The target is a calponin-homology (CH) domain-containing protein from Rhabditida. Its binding site combines a loop with the neighbouring helices and presents acidic side chains among hydrophobic ones.

The target sequence is: MAARTNMFKQMDRVNSSTSPRLMNPNSIKDALLRWVQSRIQGYPNVNVTNFSSSWADGMAFCALIHRFAPDAFDFNKLDAKNRRQNFELAFRVAEEHGICPLLEVDDMILMGDRPDWKCVFTYVQCFYKQFRDHP

The binder is a nanobody that starts as: QVQLVEYGGGSVQAGGYLRLSCVASGSIPSIFRMGWYRQAPGKERELVASIYRVGFTIYADSVKGRFTISRDNAKNTVYLQMNSLKPEDTAVYYCAARPPGGRSSKYWGQGTQVTVSS

This is the structural model for those sequences.
């Protein structure tokens, strides 16, 4: 049987049914969230539970890119209070590793403690696309 | 090479309105996001509003409900409609964009003065 080339389109088709299946839009969000959680397991003081407040101090972005580029910087020297510096570091390193710069540091700072979840989700999907085959 | 030019500044009475535009020209292959910033005398430049190519908009709390950012992709133009203006909105307004590629700083326009008198 040929491998399916677009699992997300299949998830959308299943979601249009009356049946509570894993393929609904919330399942896509939950799947990406679990992927992130799995990849950053072991990073201290980083607890990702959503695509909004969990990303507000930039530490989650730093953990995620550091997981795939561990020699790019020393994660243990970071401080959650230095939000702008954290975003600048993570977004720069991510772009150097092929992730399209869809999100601006100034916007994250402006949105404060509850950034728009759709902005964050869309950007994190780019990490998944880039690193889905990485051990 | 990217050039940004702001238009539409001026003087108005409190409660009035202005519409700013920012026209982008030059070698701009794709702009994911454009932002309006302002700088009052003696203060740091601050972000006022952003618009993403996919339609997301973001506003500073101080302007929510009064300002609306929009874009016209055919004209490479971003607008800031400013309603219910207050003297505290007095500033030089700048637009900015970051080209793709990540190595460049944001490109800035020259700024346009907005003055709101009481």
């Amino acid at each position: 049987m040929a491998a399916r080339t677009n699992m997300f389109k299949q998830m959308d088709r299943v979601n249009s049914s009356t049946s509570p299946r894993l393929m609904n839009p919330n399942s896509i969000k939950d799947a990406l969230l679990r992927w992130v959680q799995s990849r950053i397991q072991g990073y201290p003081n980083v607890n990702v539970t959503n695509f909004s407040s969990s990303w507000a101090d930039g530490m989650a972005f730093c953990a995620l890119i550091h997981r795939f580029a561990p020699d790019a910087f020393d994660f243990n020297k970071l401080d959650a209070k230095n939000r702008r510096q954290n975003f600048e570091l993570a977004f720069r390193v991510a772009e150097e590793h092929g992730i399209c710069p869809l999100l601006e540091v100034d916007d994250m700072i402006l949105m404060g403690d509850r950034p728009d979840w759709k902005c964050v989700f869309t950007y994190v999907q780019c990490f998944y696309k880039q690193f889905r085959d990485h051990p | 090479q990217v050039q940004l030019v702001e238009y539409g500044g001026g003087s108005v009475q409190a409660g009035g309105y202005l519409r700013l535009s920012c026209v982008a020209s030059g070698s701009i292959p794709s702009i994911f996001r454009m932002g309006w910033y302002r700088q009052a005398p003696g203060k740091e430049r601050e972000l006022v509003a952003s618009i993403y190519r996919v339609g997301f908009t973001i506003y500073a709390d101080s302007v929510k409900g009064r300002f609306t950012i929009s874009r016209d992709n055919a004209k490479n133009t971003v607008y800031l409609q400013m309603n219910s203006l207050k003297p505290e909105d007095t500033a030089v307004y700048y637009c900015a964009a970051r080209p793709p590629g990540g190595r460049s700083s944001k490109y800035w326009g020259q700024g346009t003065q907005v003055t709101v008198s009481s």

All structures and outcomes here are computed rather than measured, with each effect judged by scoring a predicted interface.

In the starting model, the binder's R33, S50 and Y52 converge on target D107, while its R98 and K106 form salt bridges with target E104. Binder F32, L47, F56 and I58 provide packing around these polar contacts. Each variant is built on, and compared with, the best design so far, called the template. Replacements are always in the binder.

The first variant changes Y to F at position 52 and F to I at position 56, both in CDR2, and is far inferior by the score. In the template, Y52 hydrogen bonds to target D107 and the backbone of E104, while F56 rests on target K118 and C119. The variant cannot be placed reliably on the target. Loss of the tyrosine hydroxyl is a plausible cause, though the replacements are not tested separately.

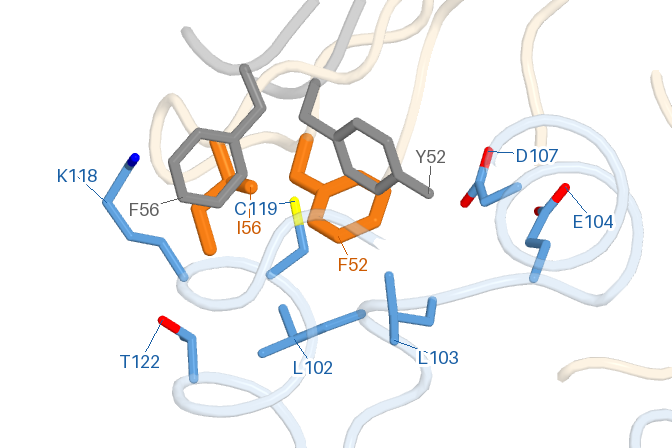
Y to F at position 52 and F to I at position 56, with old side chains gray, new ones orange and target residues, including E104, D107, K118 and C119, blue. Here and below, any dashes link polar atoms that lie close in one sampled model; some don't hold up in repeat predictions, and the text doesn't count them.

With G to S at position 102 and R to F at position 103, in CDR3, computed binding goes up. Serine gives up the glycine's backbone hydrogen bond to target E95. However, where arginine had no stable partner, phenylalanine lies against target R92, E95 and E96, perhaps using the hydrocarbon parts of these charged side chains. This variant becomes the template.

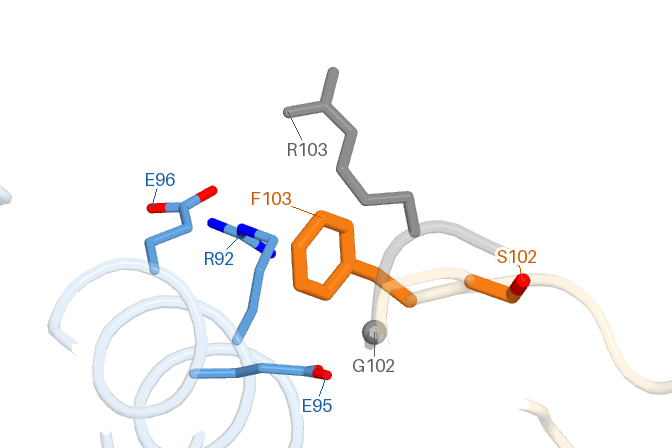
G to S at position 102 and R to F at position 103, beside target R92, E95 and E96.

Changing I to V at position 58 and P to Y at position 99 gives lower predicted affinity. Valine keeps the isoleucine's contacts with target D107 and M111 and also meets L110, while position 99 stays out of steady contact. Binder F32 loses its packing against target C100, but the local contacts offer no clear explanation.

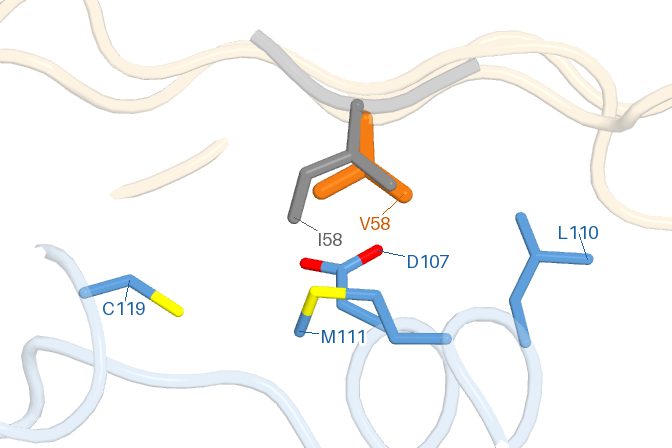
I to V at position 58, near target D107, L110 and M111.

R to Y at position 33, in CDR1, together with F to R at position 103 is inferior by the score. Tyrosine still lies against target E104 but cannot make the arginine's salt bridge to D107. Meanwhile, R103 only grazes the target patch that phenylalanine covered. Either loss could account for the decline.

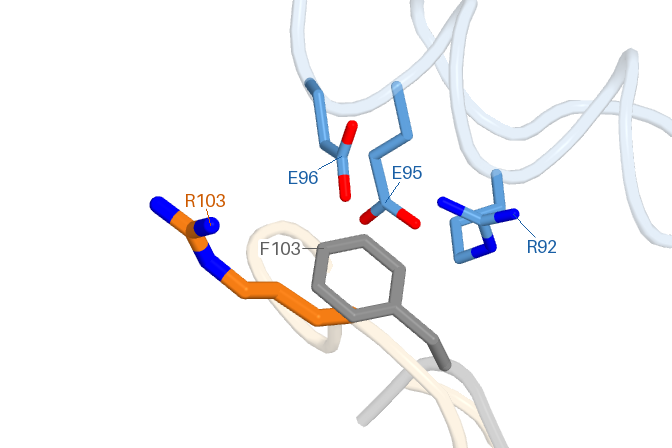
F to R at position 103, with target R92, E95 and E96.

Next come F to G at position 56 and G to L at position 101, and predicted affinity is higher. Position 56 gives up its packing against target K118, C119 and T122, and position 101 loses its backbone hydrogen bond to target E95. Neither new residue makes much contact. Instead the binder shifts, bringing its F32 onto target T122, Y52 onto target C119 and V54 onto target K118. This new fit may outweigh the losses, which include binder F32 leaving target C100 and P101, and binder Y37 losing its hydrogen bond to target D106. Both replacements enter the template.

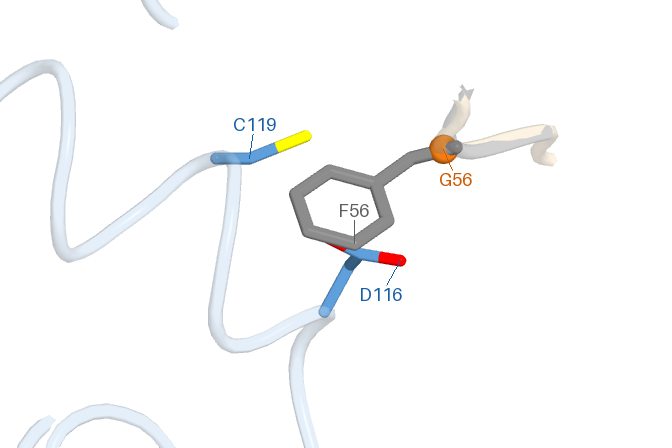
F to G at position 56 near target D116 and C119, with the old binder laid onto the new pose.

Computed binding goes down sharply with G to F at position 56 and I to V at position 58. Phenylalanine returns to target K118 and C119, while valine keeps the isoleucine's partners. The binder shifts again, recovering hydrogen bonds to target D106 and E95 but losing the packing just gained by its F32, Y52 and V54. That trade may be costly, but the ring alone cannot be blamed, since V58 also appears in an earlier inferior variant.

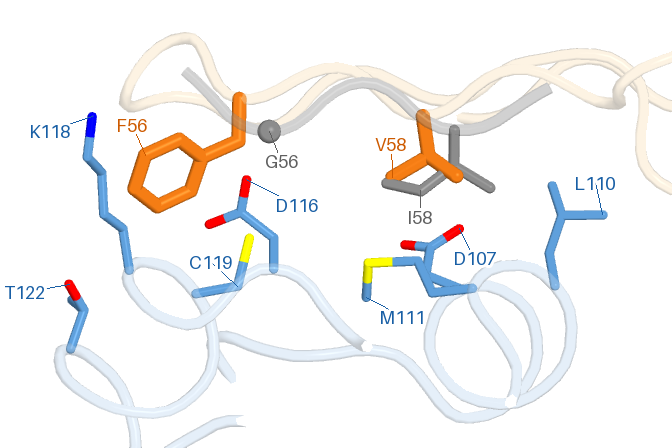
G to F at position 56 and I to V at position 58, with target L110, M111, K118 and C119.

A variant carrying Y to T at position 52 and V to L at position 54 has much lower predicted affinity. In the template, Y52 packs against target L103, D107 and C119 as well as making its hydrogen bonds, and V54 touches target K118 and C119. No dependable binding geometry emerges for the variant. Threonine has a hydroxyl but is probably too short to place it where tyrosine does.

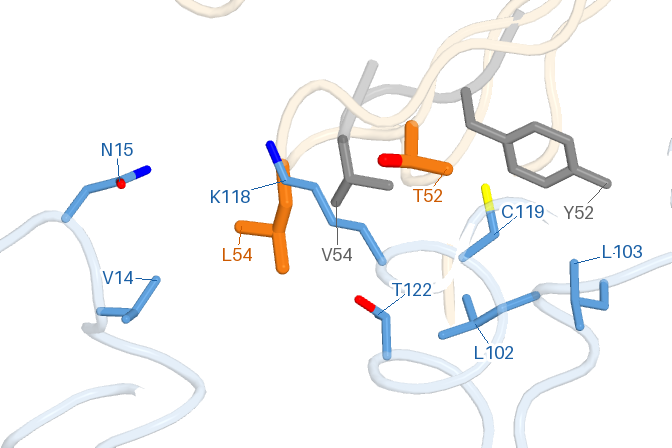
Y to T at position 52 and V to L at position 54, near target L103, K118 and C119.

Pairing Y to D at position 52 with I to W at position 58 is far inferior by the score. The modelled arrangement is uncertain, so only chemistry can suggest why. Aspartate would remove the ring and bring negative charge near target D107, while tryptophan may crowd the isoleucine's place against target L110 and M111.

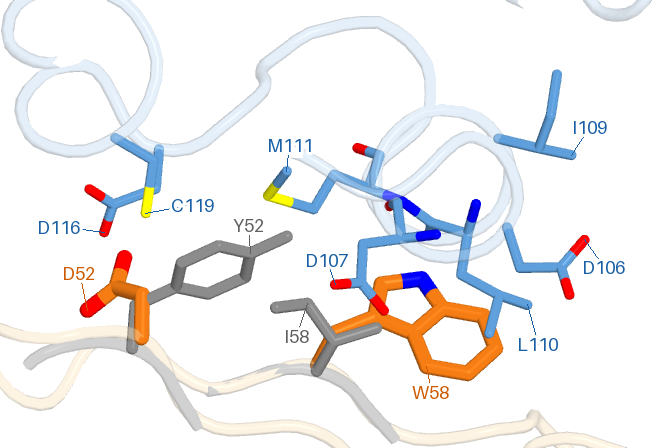
Y to D at position 52 and I to W at position 58, laid onto the earlier pose beside target D107, L110 and M111.

For R to N at position 33 plus F to Y at position 103, computed binding goes down steeply. The template's F103 now lies along target E95 and the loop from G98 to P101, but the variant's contacts cannot be assigned with confidence. Neutral asparagine cannot supply the salt bridge to target D107, and the effect of the added hydroxyl remains unresolved.

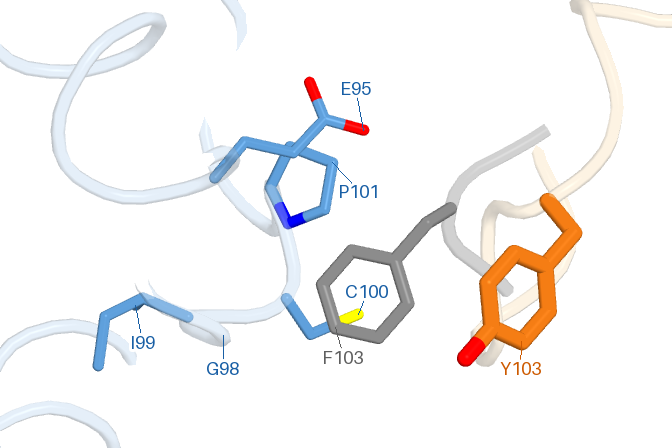
F to Y at position 103, alongside target E95 and G98 to P101.

Predicted affinity is much lower after I to N at position 58 and R to K at position 98. Asparagine still meets target D107, L110 and M111. Lysine preserves the salt bridge to target E104 and even adds a hydrogen bond to the backbone of target P101. The contacts do not explain the drop, although a polar amide may be poorly suited to leucine and methionine neighbours.

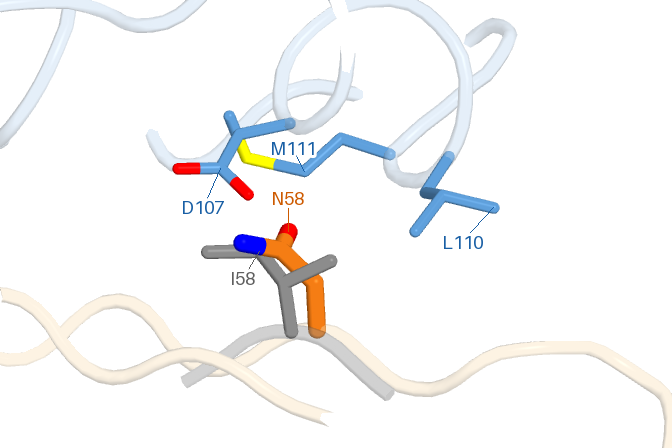
I to N at position 58, with target D107, L110 and M111.

S to L at position 50 and V to A at position 54 make a variant that is far inferior by the score. Its position on the target is unresolved. Leucine cannot reproduce the serine's hydrogen bond to target D107, and alanine would offer less surface than valine to target K118 and C119.

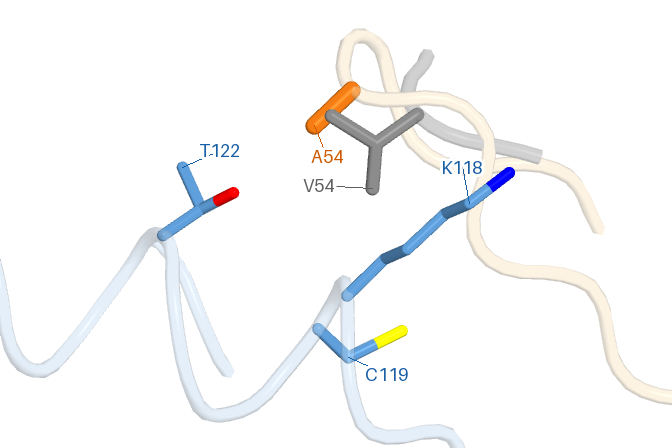
V to A at position 54, near target K118, C119 and T122.

When R to F at position 33 accompanies L to V at position 101, computed binding goes down. Phenylalanine retains packing against target E104 but loses the salt bridge to D107. Valine, like leucine, hardly reaches target C100, so the missing positive charge is the likelier cause.

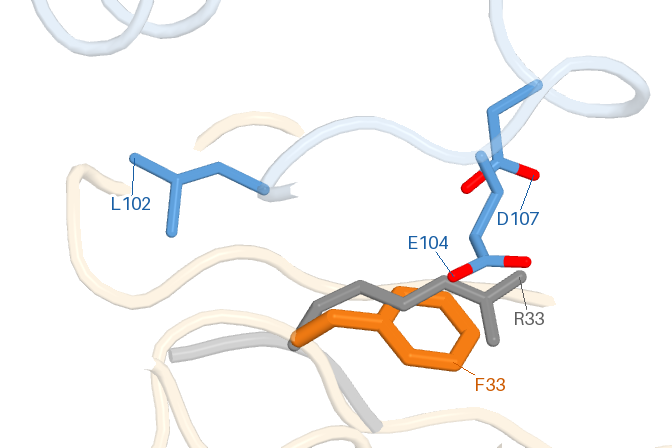
R to F at position 33, beside target L102, E104 and D107.

At the same sites, R to Q at position 33 and L to Y at position 101 give much lower predicted affinity. Tyrosine only brushes target C100. Glutamine hydrogen bonds to target D107, but binder S50 loses its own bond to that residue, and contacts elsewhere rearrange. A neutral hydrogen bond seems a poor substitute for the arginine's charge pairing.

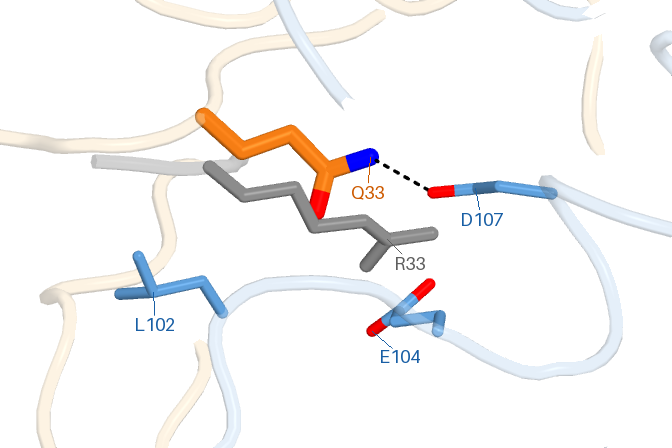
R to Q at position 33, with target L102, E104 and D107.

The variant with V to Q at position 54 and F to R at position 103 is far inferior by the score. Glutamine exchanges the valine's packing for hydrogen bonds to target T122 and the backbone of K118. Arginine bonds through its backbone to target E95 but abandons the ring's broad contact with the loop. New hydrogen bonds need not repay lost packing, since polar groups must shed water to form them.

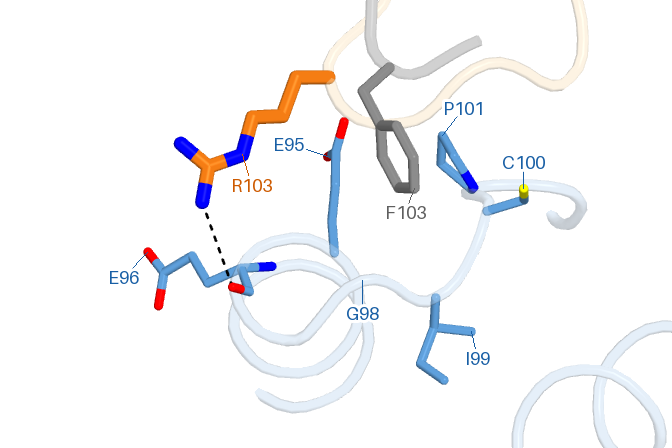
F to R at position 103, near target E95, E96 and G98 to P101.

With S to V at position 50 and L to F at position 101, predicted affinity is lower. Valine has no hydroxyl to offer target D107, and phenylalanine remains at the margin of target C100. Binder Y52 also loses its bond to the target E104 backbone. A new salt bridge from binder R33 to target E104 apparently does not compensate.

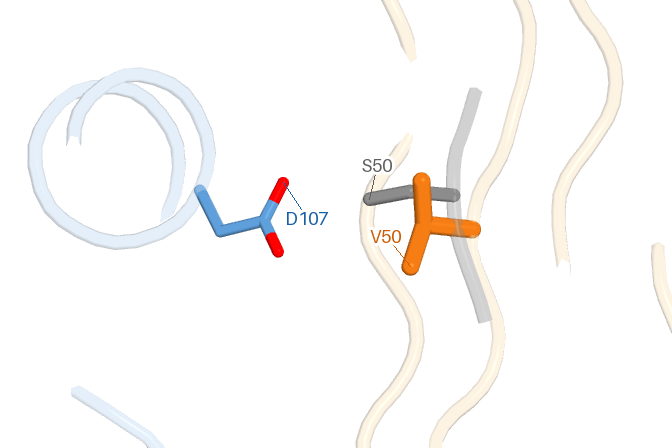
S to V at position 50, next to target D107.

Introducing F to V at position 32 and S to K at position 50 sends computed binding far down. The model yields no trustworthy placement. Valine may be too small to span target L102 and T122 as the ring does. Lysine complements the charge of target D107 but may not fit where the small serine makes its hydrogen bond.

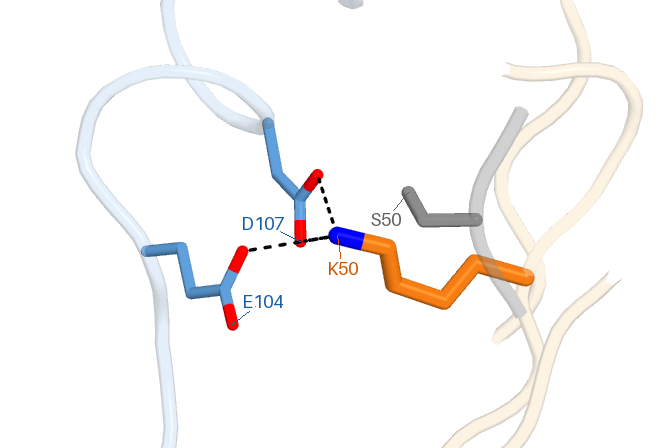
S to K at position 50, with target E104 and D107.

Combining V to H at position 54 with G to F at position 56 is superior by the score. Histidine keeps the valine's packing against target K118 and C119 and adds a hydrogen bond to D116. Where glycine made little contact, phenylalanine now settles against target M111 and D116, a different spot from its earlier one on K118 and C119. The pair appears to cover complementary surfaces, offsetting the loss of binder Y52's bond to the target E104 backbone. This variant becomes the template.

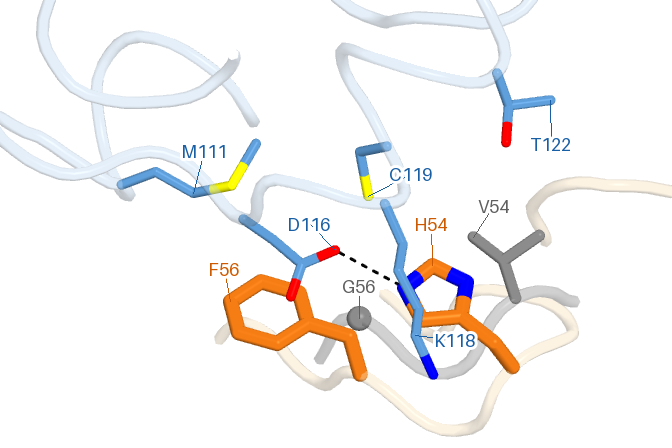
V to H at position 54 and G to F at position 56, among target M111, D116, K118 and C119.

H to D at position 54 and K to E at position 106 leave predicted affinity much lower. In the template, H54 bonds to target D116 and K106 forms a salt bridge with target E104. Both replacements would set an acid against an acid, so repulsion is a reasonable inference, though there is no reliable modelled complex to confirm it.

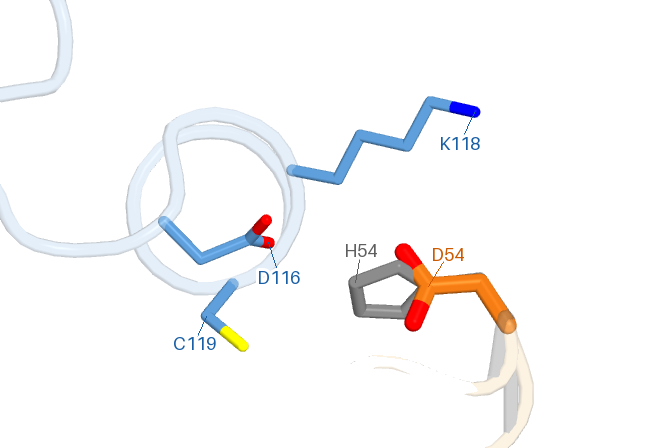
H to D at position 54, laid onto the earlier pose near target D116, K118 and C119.

The best design overall carries V to H at position 54, G to L at position 101, G to S at position 102 and R to F at position 103, with the original F56 restored. It is far superior to the start by the score, and its interface is predicted with confidence.

Its sequence is: QVQLVEYGGGSVQAGGYLRLSCVASGSIPSIFRMGWYRQAPGKERELVASIYRHGFTIYADSVKGRFTISRDNAKNTVYLQMNSLKPEDTAVYYCAARPPLSFSSKYWGQGTQVTVSS

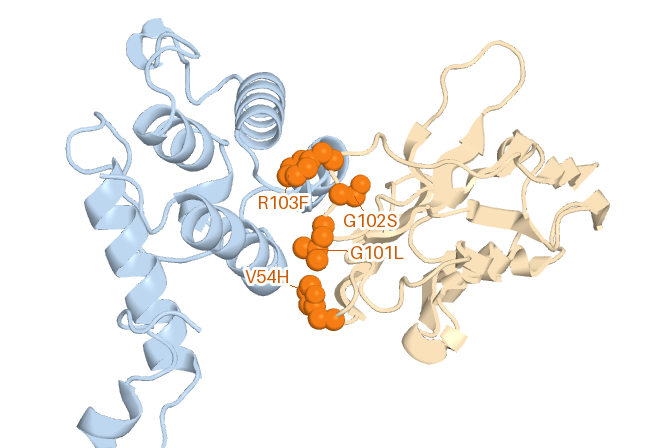
The final complex, with the target pale blue, the binder pale orange and side chains that differ from the start as orange spheres.

For this target, the predictions favor a binder that complements the acidic centre of the site. Target D107 is best served by arginine at binder position 33, a small hydroxyl-bearing serine at 50 and tyrosine at 52. Target E104 pairs with the positive side chains of binder R98 and K106.

Around that centre, the predictions favor aromatic and hydrophobic packing: binder F32 on target L102 and T122, L47 on target D106 and L110, I58 on target L110 and M111, and F103 along the target loop from G98 to P101. Histidine at binder position 54, which both packs and hydrogen bonds, works well with phenylalanine at 56. Binder positions 101 and 102 make little direct contact.

The predictions disfavor acids facing target E104, D107 or D116, neutral residues at binder position 33, larger side chains at 50, and departures from Y52, I58 or F103, even conservative ones. Because the replacements come in pairs, these preferences are best supported where several variants agree, as at positions 33, 50, 52 and 58.